# Side-chain replacements in a minibinder against a Halalkalicoccus protein

A histidine sits on a strand of the target, just past a proline and a leucine in a loop, offering a ring that can both pack and form hydrogen bonds. The target is a halobacterial output domain-containing protein from Halalkalicoccus, and the binder is a 63-residue minibinder. All structures and binding outcomes here come from computation rather than measurement.

Target sequence: MDEHSRTVDIADWEAIVSELDRFCVDGMTHVESDMAHCTIGDATIEIHADGRVAGSMPLHEFDGVIETLEFDHVGGTISAESEEITYTFRRPGETIT

Starting binder: RYRIDVYLYYLKDSNKYILIIEENGKINIYLVDRETKEVLGTITLDADASEEEIEEAILELLQ

The predicted pose of the binder on its target:
């Protein structure tokens, strides 16, 4: 039972925009007709209506074509998945030290 | 089947962060200055490293 998680097909643009906006609670969401992105601190995920996802983290960049997105609002992750790859975008955290 | 996972943790009361990159069969752990983007320390572990090994590596970087 995944009350706090949601898997969305990349073709469902309205669901993607809605879930990304919910996900981006401590960041900045920007939405256009064919692209939406969320920036939290030094981390950005960008989702395109044509199925491309780009992730930008310090020292690491991802760019790929994906088929589904799993939004975990409680766990703070977006998992972008295809047959070849799983890219997990994770909200930046704060450590006790 | 190829997995990429990146963890970013800001250090409390510090201008530094810990970055953990799991990719290409390795776990790379970086201590980074947030303002300059300078890598202050690096530890590389095998992808099968235990959670304890990762925690020990982070503690070593923070010493």

Each trial makes one replacement in the running best, which at first is the starting binder.

1. Problem: True or false: changing binder Glu23 to His weakens predicted binding. Solution: True, and greatly. Glu23, on the binder's second strand, hydrogen-bonds to target His60, whereas the variant has no reliable bound structure. A carboxylate may suit this neighborhood better than another histidine ring. Glu23 stays.

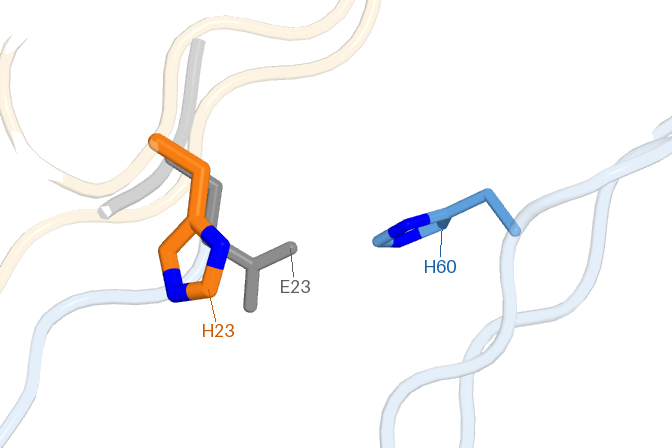
Binder Glu23 to His beside target His60, with the old side chain gray, the new one orange and the target's residues blue. Here and below, any dashes link polar atoms that lie close in one sampled model; the text goes by what most predictions agree on, which may be fewer bonds.

2. Problem: After binder Tyr2 to Glu, does predicted binding go down? Solution: No, it rises sharply. Both residues, on the first strand, form backbone hydrogen bonds with target Glu84 and Thr86 and rest against Ile85. Binder Arg1 gains a contact with target Glu84, but the contacts do not clearly explain so large a gain. This variant becomes the running best.

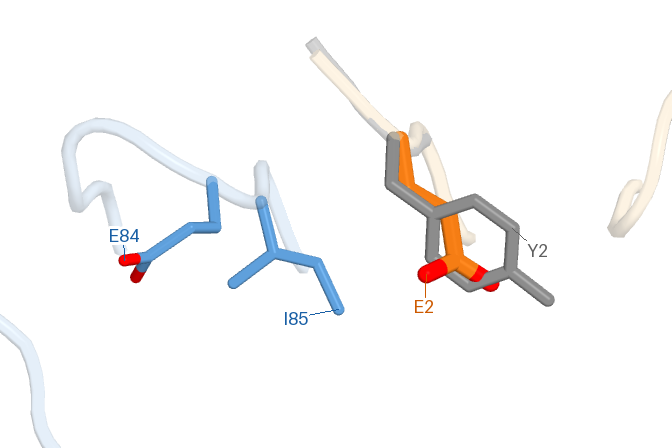
Binder Tyr2 to Glu, with target Glu84 and Ile85.

3. Problem: Is binder Glu23 to Lys likely to harm binding? Solution: Yes, the predicted harm is large. Glu23 hydrogen-bonds to target His60, and with lysine the binder cannot be placed with confidence. Both histidine and lysine remove the negative charge, which suggests that this position prefers an acid. Glu23 is kept.

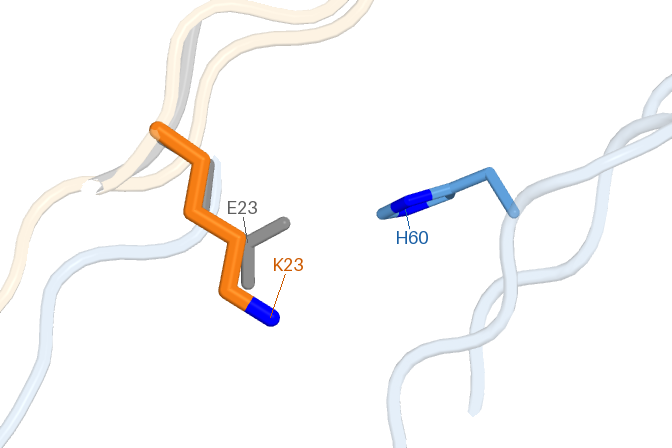
Binder Glu23 to Lys, with target His60.

4. Problem: Is binder Tyr9 to Met expected to enhance or reduce affinity? Solution: It is expected to enhance it. In the running best, this first-strand tyrosine lies against target Gly93, while methionine meets Thr95. Binder Val6 gains packing with target Tyr87 and Phe89 and a backbone hydrogen bond to Thr88. Meanwhile, binder Tyr7 loses its hydrogen bond to target Arg90, and binder Tyr10 leaves target Pro92. The flexible methionine may let the strand settle better overall. Met9 joins Glu2 in the running best.

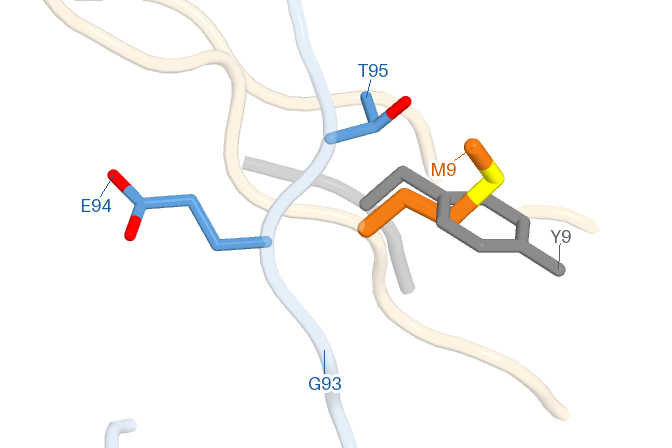
Binder Tyr9 to Met, with target Gly93, Glu94 and Thr95.

5. Problem: True or false: with Val39 to Lys, the binder is predicted to bind less well than the running best. Solution: True. Either side chain at this loop position touches target Leu59. Binder Lys37 gains contact with target Pro58, but binder Lys12 loses its packing with target Glu94 and its backbone hydrogen bond to Thr95. A charged residue is plausibly a poorer neighbor for leucine than valine is. Val39 stays.

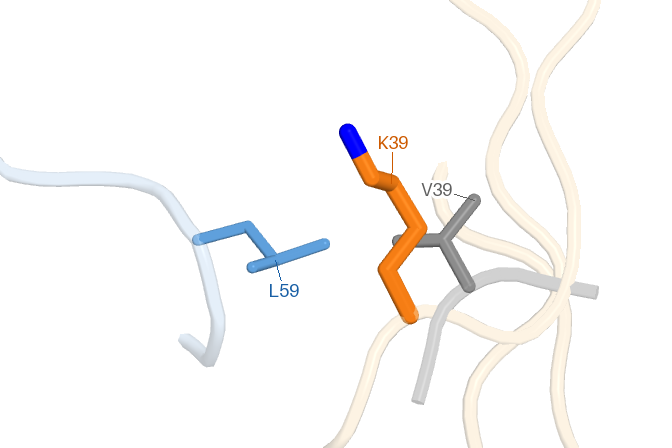
Binder Val39 to Lys, with target Leu59.

6. Problem: Does predicted binding fall after binder Leu8 to Glu? Solution: Yes, steeply. Leu8, on the first strand, sits against target Asp42 and Pro92 and shares a backbone hydrogen bond with Gly93. The variant yields no trustworthy complex. Glutamate probably spoils the nonpolar contact with the proline and brings a negative charge near the aspartate. Leu8 is retained.

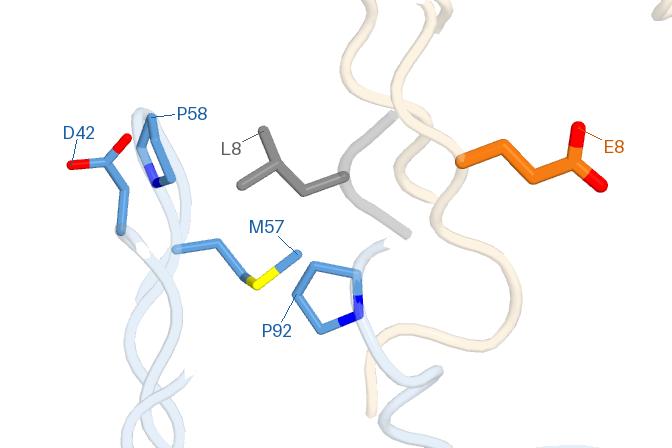
Binder Leu8 to Glu, overlaid on the earlier design's pose, with target Asp42, Met57, Pro58 and Pro92.

7. Problem: Is binder Lys12 to Tyr likely to be harmful to binding? Solution: No, it is predicted to be about neutral. Tyrosine preserves this loop position's packing with target Glu94 and backbone hydrogen bond to Thr95. It also reaches target Ile96, without evident benefit. The positive charge therefore seems dispensable, although the running best keeps Lys12.

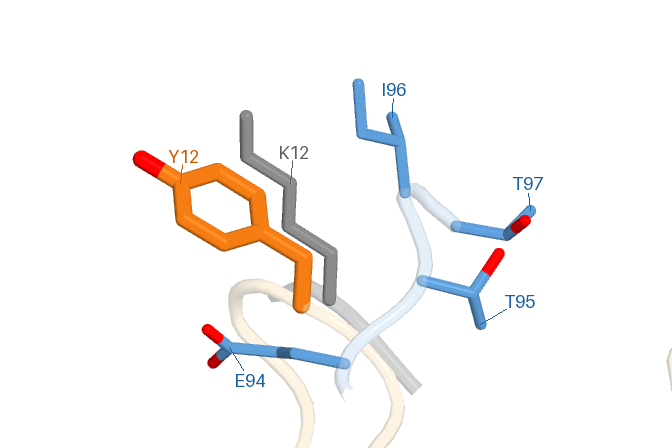
Binder Lys12 to Tyr, with target Glu94, Thr95, Ile96 and Thr97.

8. Problem: Should binder Val6 to Leu raise or lower the expected affinity? Solution: It lowers it. Val6, midway along the first strand, nestles among target Met57, His60, Tyr87 and Phe89, with backbone hydrogen bonds to Thr88 and Arg90. Leucine loses the Phe89 contact and the Arg90 bond. Binder Glu2 also leaves target Ile85, while binder Tyr10 regains target Pro92. The longer side chain may crowd the site and loosen the strand pairing. Val6 stays.

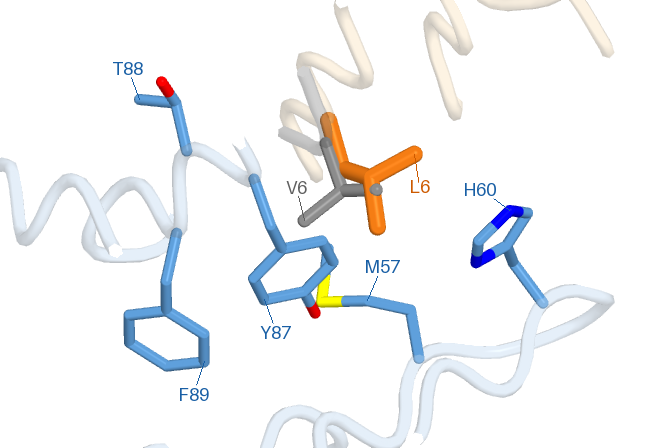
Binder Val6 to Leu, with target Met57, His60, Tyr87, Thr88 and Phe89.

9. Problem: True or false: binder Asp5 to Tyr weakens modelled binding. Solution: False; it is about as good as before. On the first strand, Asp5 touches target Thr88 and forms a salt bridge with Arg90. Tyrosine packs against both and hydrogen-bonds to Arg90, apparently a fair exchange. Binder Leu8 gains contact with target Met57, while binder Ile21 and Glu23 lose theirs with target His60, so the Glu23 hydrogen bond alone may not explain that position's sensitivity. Asp5 is kept.

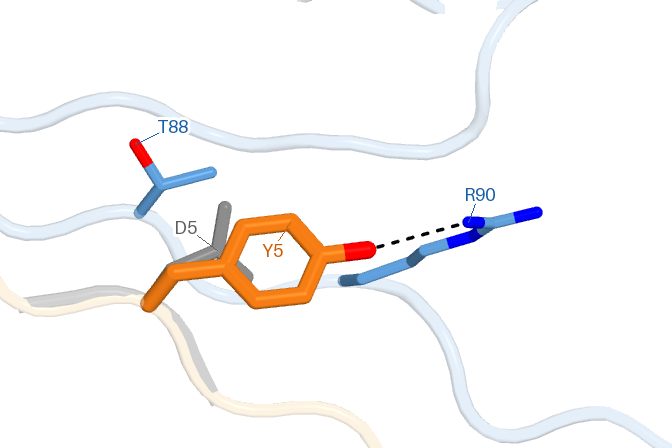
Binder Asp5 to Tyr, with target Thr88 and Arg90.

10. Problem: After binder Asp5 to His, does computed binding drop? Solution: No, it stays roughly level. Histidine keeps the contact with target Thr88 and trades the Arg90 salt bridge for packing and a hydrogen bond. As with tyrosine, a polar ring seems to serve the arginine about as well as an acid does. The running best is unchanged.

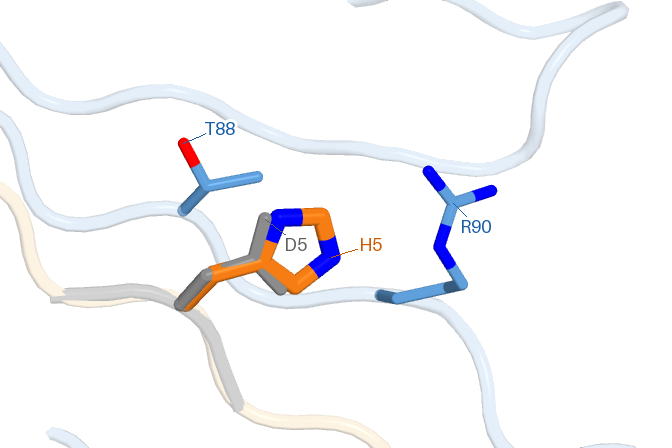
Binder Asp5 to His, with target Thr88 and Arg90.

11. Problem: Is binder Val6 to Thr likely to hurt binding? Solution: Yes, severely, according to the prediction. No dependable bound arrangement emerges. Threonine has nearly valine's shape but exchanges a methyl group for a hydroxyl, which is probably costly to bury beside target Met57, Tyr87 and Phe89. Together with the leucine result, this suggests that both size and nonpolar character matter. Val6 remains.

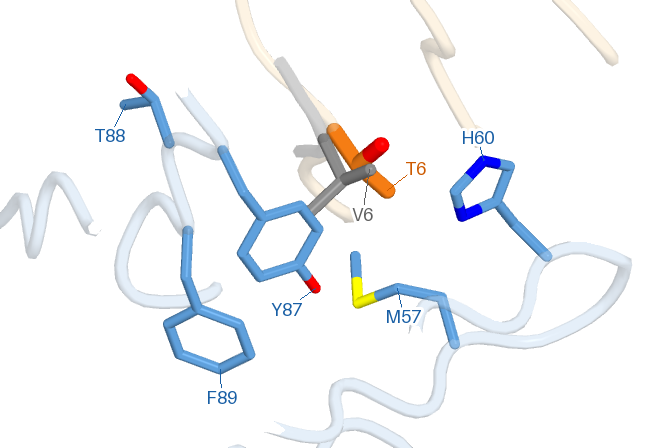
Binder Val6 to Thr, overlaid on the earlier design's pose, with target Met57, His60, Tyr87, Thr88 and Phe89.

12. Problem: Is binder Ile21 to Asn expected to enhance or reduce affinity? Solution: A large reduction is expected. Ile21, on the second strand, leans on target His60, while the variant's placement is uncertain. The small, polar amide presumably cannot supply the nonpolar surface that isoleucine offers the histidine. Ile21 stays.

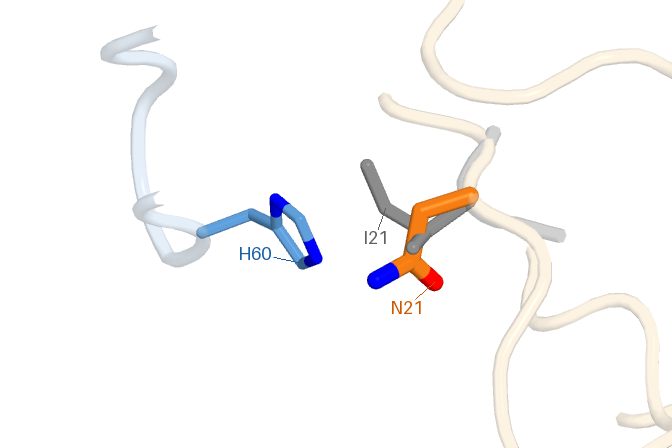
Binder Ile21 to Asn, overlaid on the earlier design's pose, with target His60.

13. Problem: True or false: with Tyr30 to Asn, the binder's predicted binding falls below that of the running best. Solution: True, by a wide margin. Tyr30 reaches from the third strand to target Leu59, and with asparagine no convincing complex is found. The broad ring likely shelters the leucine in a way that a short amide cannot. Tyr30 is retained.

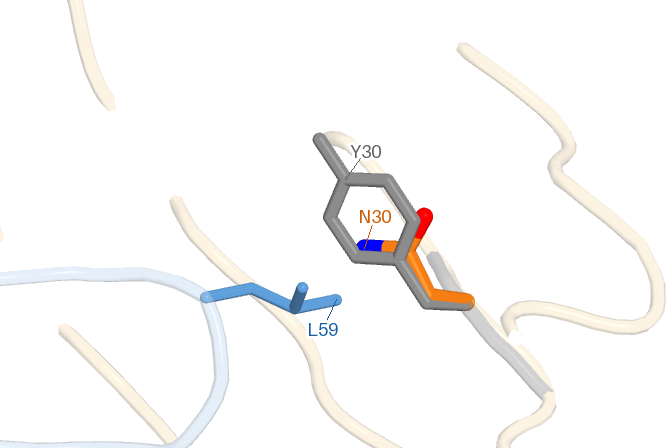
Binder Tyr30 to Asn, overlaid on the earlier design's pose, with target Leu59.

14. Problem: Does predicted binding go down after binder Lys12 to Asp? Solution: Yes, it goes down. The packing with target Glu94 and the backbone hydrogen bond to Thr95 disappear, and the new carboxylate lies near that of Glu94. Since uncharged tyrosine is tolerated, repulsion and lost contacts are likelier causes than the missing positive charge. Lys12 stays.

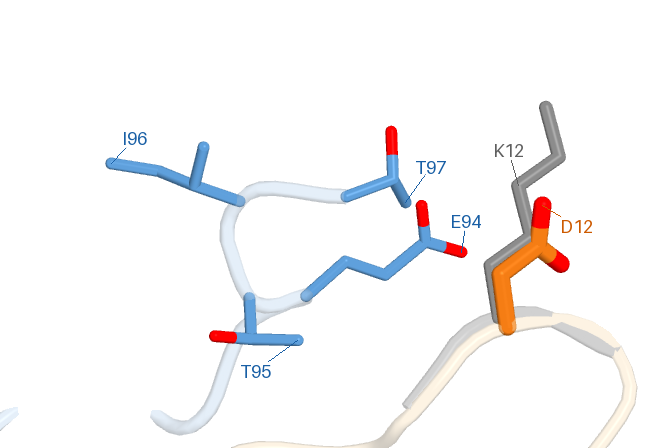
Binder Lys12 to Asp, with target Glu94, Thr95, Ile96 and Thr97.

15. Problem: Is binder Ile21 to His likely to impair binding? Solution: Yes, a large loss is predicted. Where isoleucine packs against target His60, histidine only grazes it, and binder Glu23 loses its hydrogen bond there. Binder Val6 and Lys12 also part from target Phe89 and Glu94, respectively, though binder Tyr7 gains target Gly93. Like asparagine, histidine seems a poor substitute for a branched hydrocarbon here. Ile21 is kept.

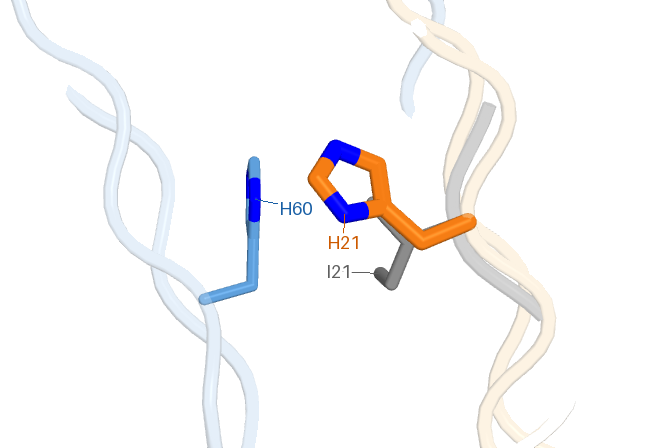
Binder Ile21 to His, with target His60.

16. Problem: Is binder Tyr10 to Ser expected to strengthen or weaken binding? Solution: It is expected to weaken it greatly. Serine keeps this first-strand position's backbone hydrogen bonds to target Gly93 and Thr95 and its contact with Glu94. However, it loses tyrosine's hydrogen bonds to the side chain and backbone of target Asp42. Both residues carry a hydroxyl, so reach is probably what matters. Tyr10 stays.

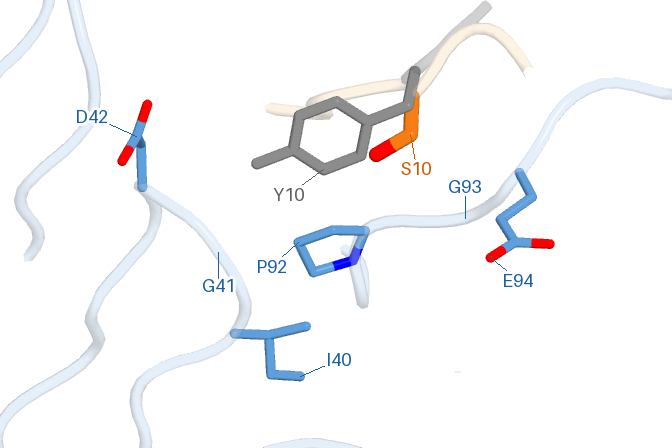
Binder Tyr10 to Ser, with target Ile40, Gly41, Asp42, Pro92, Gly93 and Glu94.

The overall best design comes from trial 4. It carries Tyr2 to Glu and Tyr9 to Met, and is predicted to bind far better than the starting binder.

Final binder: RERIDVYLMYLKDSNKYILIIEENGKINIYLVDRETKEVLGTITLDADASEEEIEEAILELLQ

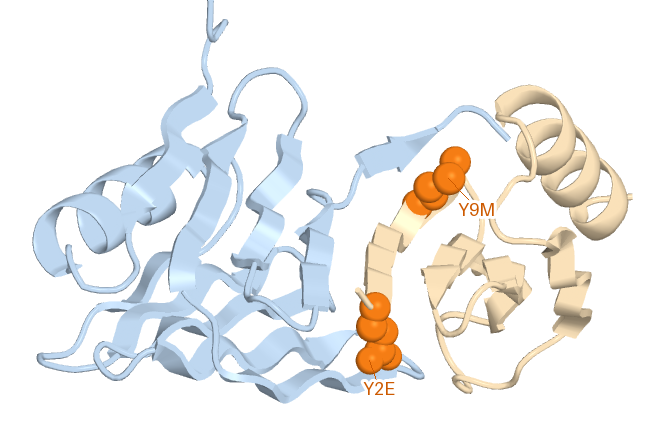
The final complex, with the target pale blue, the binder pale orange and the side chains that differ from the start as orange spheres.

For this target, the predictions favor a binder whose first strand and following loop pair with the target backbone from Glu84 to Thr95. Along that binder strand, they prefer glutamate at position 2 and methionine at 9 over tyrosine. They also favor a compact, nonpolar Val6 among target Met57, His60, Tyr87 and Phe89, Leu8 against target Pro92, and Tyr10 reaching target Asp42. Elsewhere, they favor binder Ile21 and Glu23 beside target His60, and binder Tyr30 and Val39 against target Leu59.

Binder position 5 accepts an acid or a polar ring facing target Arg90, and position 12 accepts lysine or tyrosine. The predictions disfavor acids at binder positions 8 and 12, added bulk or polarity at 6, short polar residues at 10 and 30, polar residues at 21, histidine or lysine at 23, and lysine at 39.